The target is a winged helix-turn-helix transcriptional regulator from Pseudorhodoplanes sp.

Target sequence: MKSRPVYDLSQRLPYLINRLGVAIVARATDGGLARFNLTIPMWRVLAVLAHRGELRQVDLSAATSLDAPTVSRLISAGVRRGLVTRTRSDTSNREVTVRLTRAGRDIVVELLPMMVSVERALFRGVSKPDIARFKAILRRMYDNMADYGAAGPKPARKAAPAARRRRS

Starting minibinder sequence: MTNQERIDNAFDYFRELAGIYFALQDNDKATKAEKAKLQKLFNAAVKEVSAYLKSDGDLKLYDDAMKALNDLADEIDKVIGRL

All structures and binding outcomes here are computed predictions, not measurements.

## Round 1: F11K

Predicted binding is severely impaired by F11K. The binder's Phe11, on helix 1, sits against target Ala50, Leu100, Arg105, Val108 and Val109. With lysine, no reliable docking emerges, probably because a charge suits this largely nonpolar patch poorly. The starting design remains the current lead.

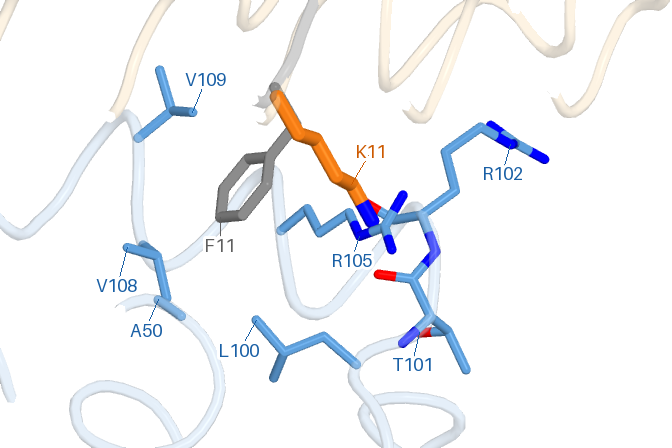
F11K overlaid on the earlier pose near target Ala50, Leu100 and Val109, with the old side chain gray, the new one orange and target residues blue. Throughout, dashed lines are the polar contacts of just the one model drawn; the text goes by what most predictions agree on, which may be fewer bonds.

## Round 2: R15V

The R15V mutation is predicted to outperform the current lead. On binder helix 1, Arg15 rests against target His51 and hydrogen-bonds to the backbone of Ala50 and His51, whereas valine only grazes Ala50. The contacts do not explain the gain. R15V is carried forward.

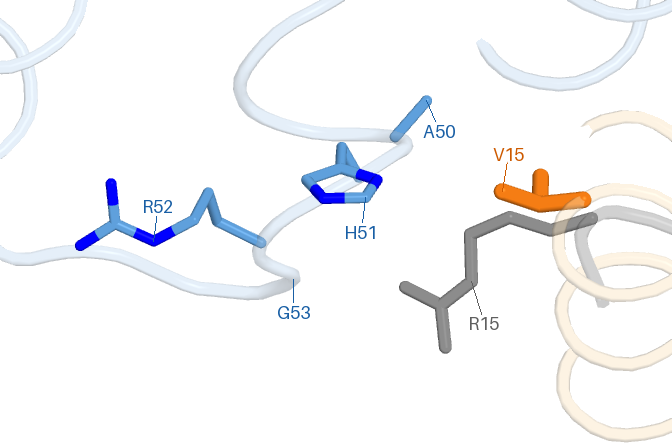
R15V beside target Ala50 and His51.

## Round 3: I7V+F14Y+V15S+S50A

Next to the current lead, I7V+F14Y+V15S+S50A is expected to bind far worse. On binder helix 1, Val7 keeps target Arg102 but loses Arg105, Tyr14 adds a hydrogen bond to the target's Val109 backbone, and Ser15 makes no lasting contact. On helix 2, Ala50 gives up serine's hydrogen bonds to target Asp106 and Glu110. No single mutation can be blamed, and the set is dropped.

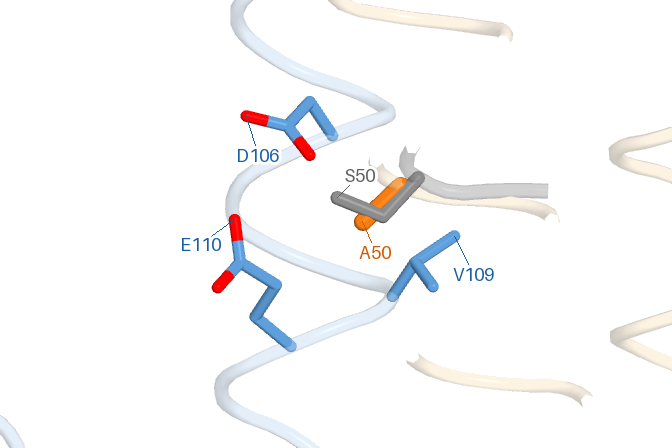
S50A beside target Asp106, Val109 and Glu110.

## Round 4: F11Q

With F11Q, the modelled complex forms much less readily. Glutamine replaces the ring lying against target Leu100, Val108 and Val109, and the binder's placement becomes uncertain. Since glutamine is neutral, losing the hydrophobic ring seems damaging even without a charge. The binder keeps Phe11.

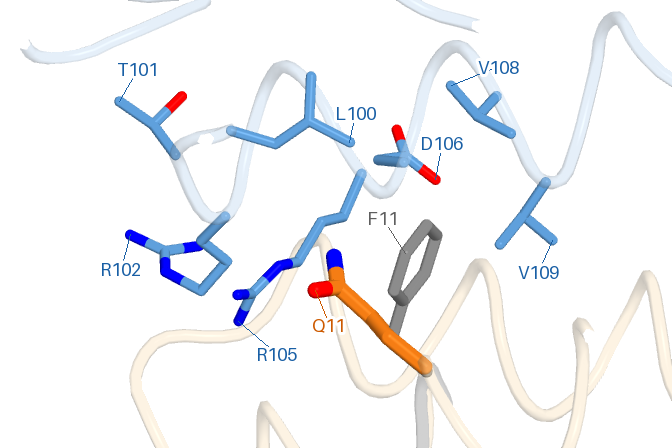
F11Q overlaid on the earlier pose near target Leu100, Val108 and Val109.

## Round 5: L53R

Computed binding is heavily impaired by L53R. Leu53, on binder helix 2, lies against target Arg102, Arg105 and Asp106, and its backbone hydrogen-bonds to Arg102. The variant has no dependable binding position, plausibly because it brings a positive charge beside two target arginines. Leucine stays.

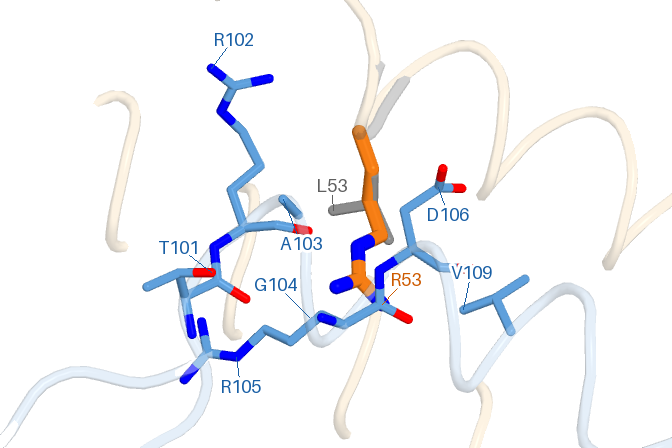
L53R overlaid on the earlier pose near target Arg102, Arg105 and Asp106.

## Round 6: F22N

F22N falls far short of the current lead in the prediction. Phe22, on binder helix 1, covers target Leu112 and Val116, while asparagine reaches only Val116. Elsewhere, binder Phe14, Gln25 and Val46 gain contacts, but Ser50 loses its hydrogen bond to target Glu110. A small polar side chain seems a poor cover for this hydrophobic surface, and the mutation is dropped.

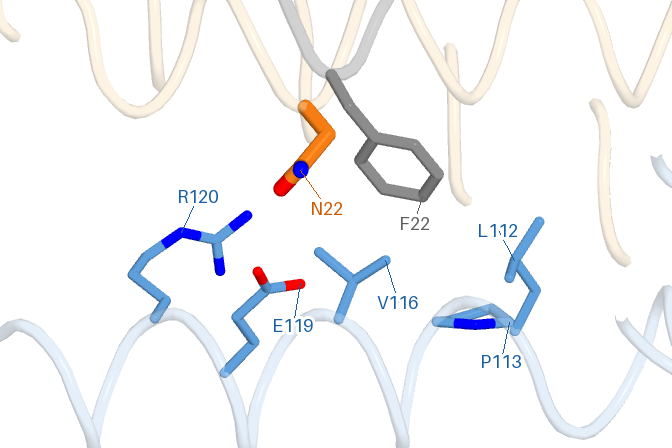
F22N beside target Leu112, Pro113 and Val116.

## Round 7: V49S

The V49S variant is predicted to bind about as well as the current lead. Val49, on binder helix 2, presses against target Val109, which serine only brushes. The backbone of binder Lys54 meanwhile gains a hydrogen bond to target Arg102. The valine contact appears dispensable or compensated, and the lead is unchanged.

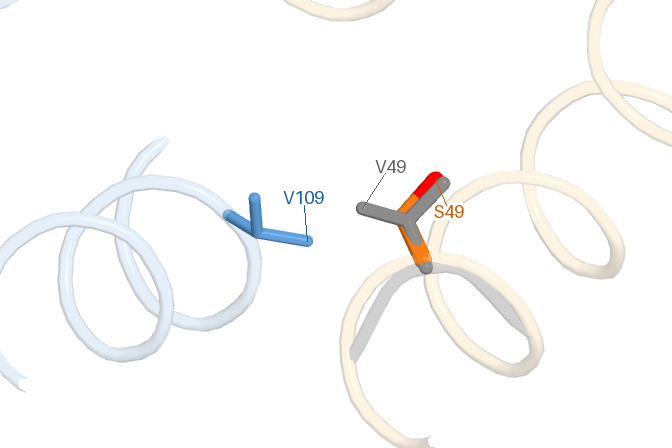
V49S beside target Val109.

## Round 8: F11K+F14M+A18M+S55L

Upon F11K+F14M+A18M+S55L, the complex is expected to form far less readily. The binder docks differently: its Lys11 pairs with target Asp106, and its Met14 meets Leu112 instead of Val109. Binder Met18 reaches target Ala50, Val108 and Leu112, partly occupying the ring's former site, while Leu55 in the binder's loop has no stable partner. The rearrangement apparently cannot replace the original packing, and the set is discarded.

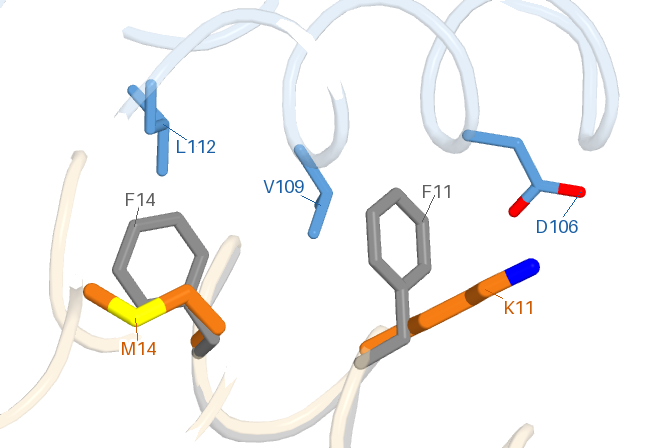
F11K+F14M near target Asp106, Val109 and Leu112, with the old binder overlaid on the new pose.

## Round 9: F14Y

Predicted binding improves with F14Y. The ring on binder helix 1 still rests on target Val109, and the added hydroxyl hydrogen-bonds to that residue's backbone, the likely source of the gain. This suggests that round 3 suffered from its other mutations or their combination. F14Y joins R15V in the current lead.

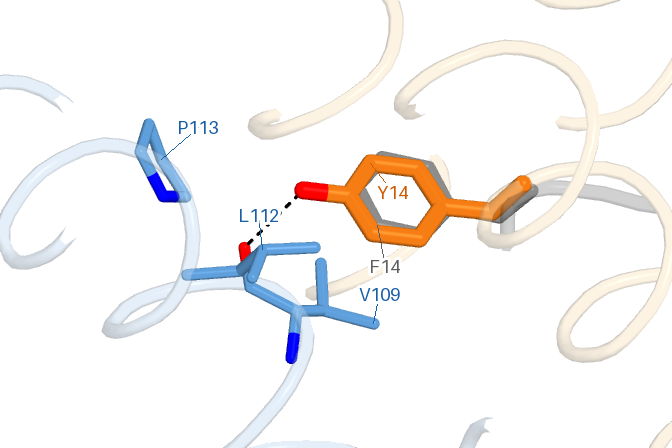
F14Y beside target Val109, Leu112 and Pro113.

## Round 10: Y14F+A18V+F22L+D56P

As modelled, Y14F+A18V+F22L+D56P greatly underperforms the current lead. Binder Phe14 loses the hydrogen bond, and Leu22 holds target Val116 but releases Leu112 and Pro113. Binder Val18 and Pro56 settle against target Leu112 and Arg102 respectively, yet binder Ile7 loses target Arg105 and binder Asp8 loses its salt bridge to Arg99. The losses seem to dominate, and the lead stands.

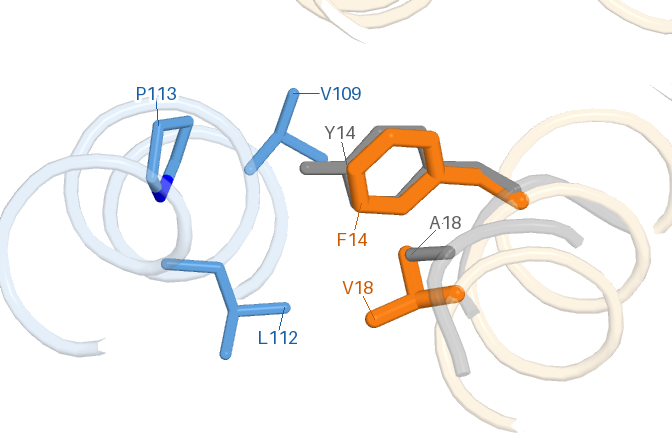
Y14F+A18V beside target Val109, Leu112 and Pro113.

## Round 11: K54R

Compared with the current lead, K54R is expected to bind about equally well. Lys54, ending binder helix 2, forms salt bridges with target Asp106 and Glu110. Arginine touches Asp106 and bridges only to Glu110. Either positive side chain appears to suit this acidic pair, and the mutation is not adopted in this round.

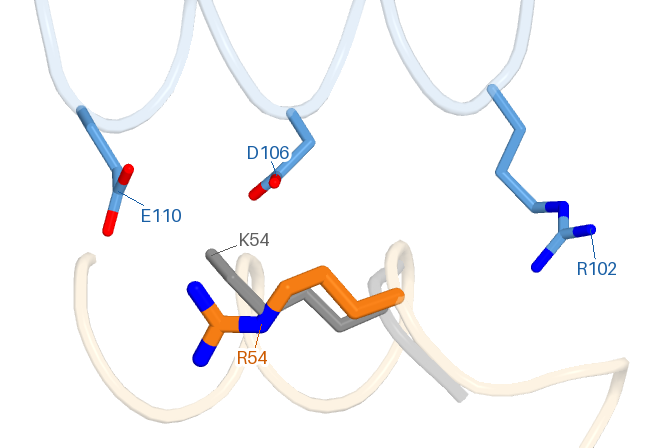
K54R beside target Arg102, Asp106 and Glu110.

## Round 12: F22M+N27L+F42I+S50M

With F22M+N27L+F42I+S50M, the computed complex forms much less readily. The binder loses both rings that meet target Pro113, along with the serine hydroxyl bonded to target Asp106 and Glu110. Its loop residue Asn27 only skims target Lys128 in the lead. The variant cannot be placed reliably, so the cause is unresolved and the set is dropped.

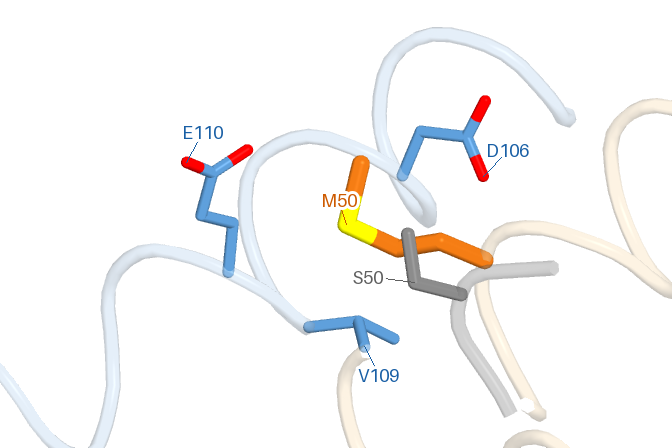
S50M beside target Asp106, Val109 and Glu110.

## Round 13: F11Y+A18M+F22H+D56E

Modelled binding is sharply impaired by F11Y+A18M+F22H+D56E. No trustworthy docking is found. Binder Ala18 and Asp56 have only marginal contacts in the lead, so added polarity at the well-packed positions 11 and 22 is a plausible cause, though neither change is isolated. The current lead is retained.

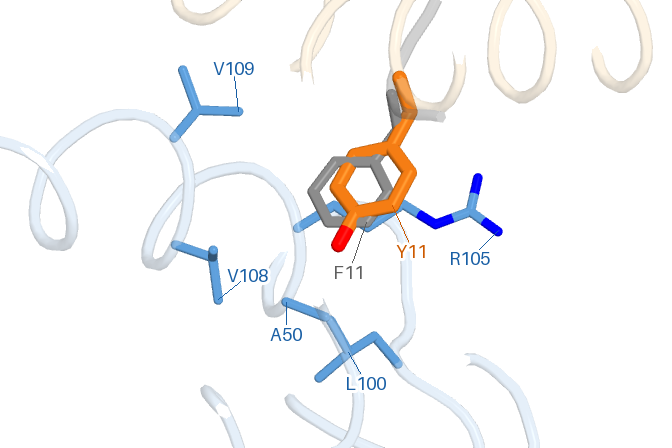
F11Y beside target Ala50, Leu100, Val108 and Val109.

## Round 14: I7P+Y14F+D28N+L53F

I7P+Y14F+D28N+L53F is predicted to trail the current lead by a wide margin. Binder Pro7 loses target Arg105 and may distort helix 1, while Asn28 loses a faint contact with target Lys128. Binder Phe14 and Phe53 keep their packing but lack the hydrogen bonds to target Val109 and Arg102 respectively. Any of these could contribute, and none is kept.

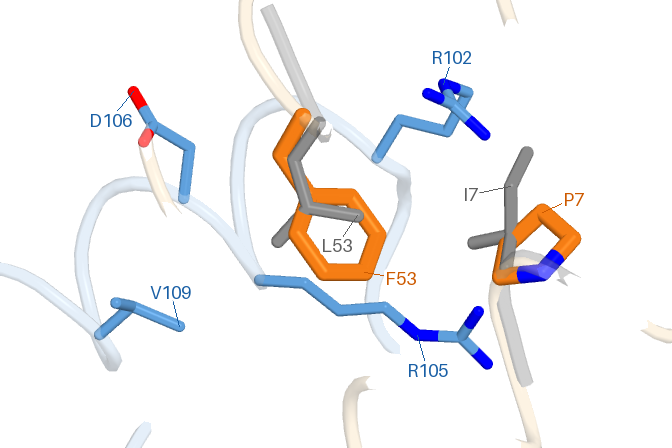
L53F+I7P beside target Arg102, Arg105 and Asp106.

## Round 15: F11H

Next to the current lead, F11H is computed to bind worse. Of the target residues around binder position 11, histidine retains only Arg105, and binder Lys54 stops packing against target Asp106. The penalty is milder than with lysine or glutamine, perhaps because a flat ring partly mimics phenylalanine. Phe11 stays.

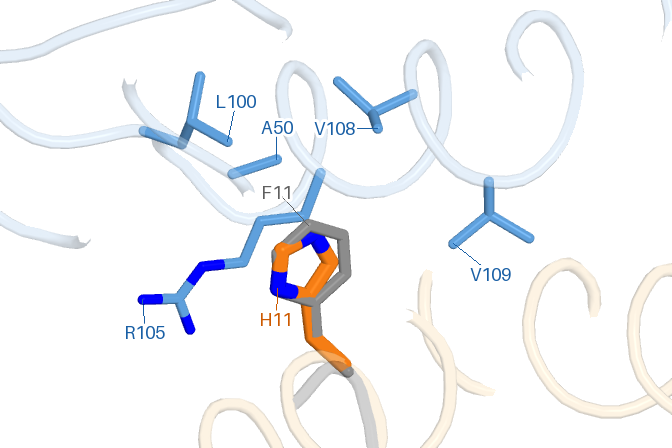
F11H beside target Leu100, Arg105 and Val109.

## Round 16: Q4E+V15I+Q25Y+K54R

Upon Q4E+V15I+Q25Y+K54R, the complex is predicted to form more readily. Marginal positions along binder helix 1 now engage: Glu4 forms a salt bridge with target Arg99, Ile15 meets target His51, and Tyr25 lies against target Arg120. Binder Arg54 keeps both of lysine's salt bridges, although Ser50 loses its bond to target Glu110. K54R alone makes little difference, so the helix 1 changes probably contribute, but none can be singled out. All four are carried forward.

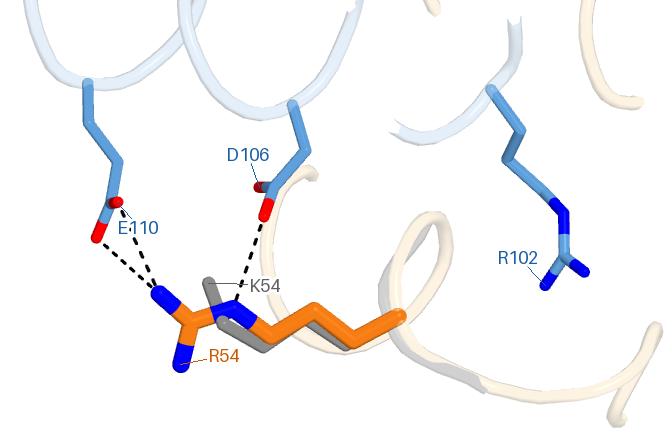
K54R near target Arg102, Asp106 and Glu110.

## Round 17: D8N+F11V+F42T+V49I

Expected binding is greatly impaired by D8N+F11V+F42T+V49I. The binder loses the charge that pairs with target Arg99 and Arg105, its Phe11 ring, and the ring against target Pro113, while position 49 grows beside target Val109. No credible docking results. Losing Phe11 fits earlier setbacks but is not isolated here, and the set is rejected.

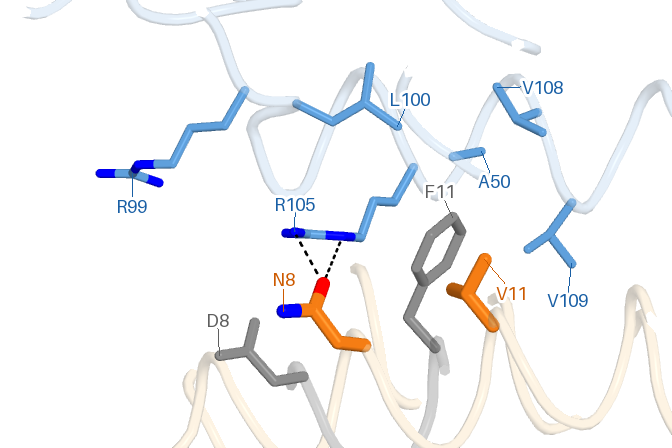
F11V+D8N beside target Arg99, Leu100, Arg105 and Val109.

## The resulting design and the target's preferences

The best design is the round 16 lead, which carries Q4E+F14Y+R15I+Q25Y+K54R relative to the start. It is predicted to bind far better than the starting design, with a confidently modelled interface.

Final sequence: MTNEERIDNAFDYYIELAGIYFALYDNDKATKAEKAKLQKLFNAAVKEVSAYLRSDGDLKLYDDAMKALNDLADEIDKVIGRL

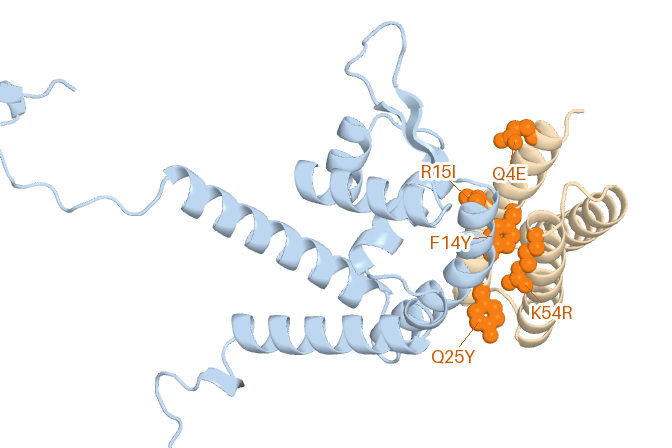
The whole final complex, with the target pale blue, the binder pale orange and side chains that differ from the start as orange spheres.

The predictions favor an aromatic center on the binder: Phe11 against the target patch around Leu100, Val108 and Val109, Phe22 across target Leu112, Pro113 and Val116, and Tyr14 bonded to the target's Val109 backbone. They also favor binder Leu53 beside target Arg102 and Arg105, and a branched hydrophobic residue at binder position 15.

Around that center, the favored design matches charges, with acidic binder residues 4, 8 and 26 facing target arginines and a basic residue 54 facing target Asp106 and Glu110. Binder Ile7, Tyr25, Phe42 and Ser50 add contacts whose individual worth is untested, while position 49 tolerates serine. The predictions argue most clearly against polar or charged replacements at binder positions 11 and 22, and against arginine at 53.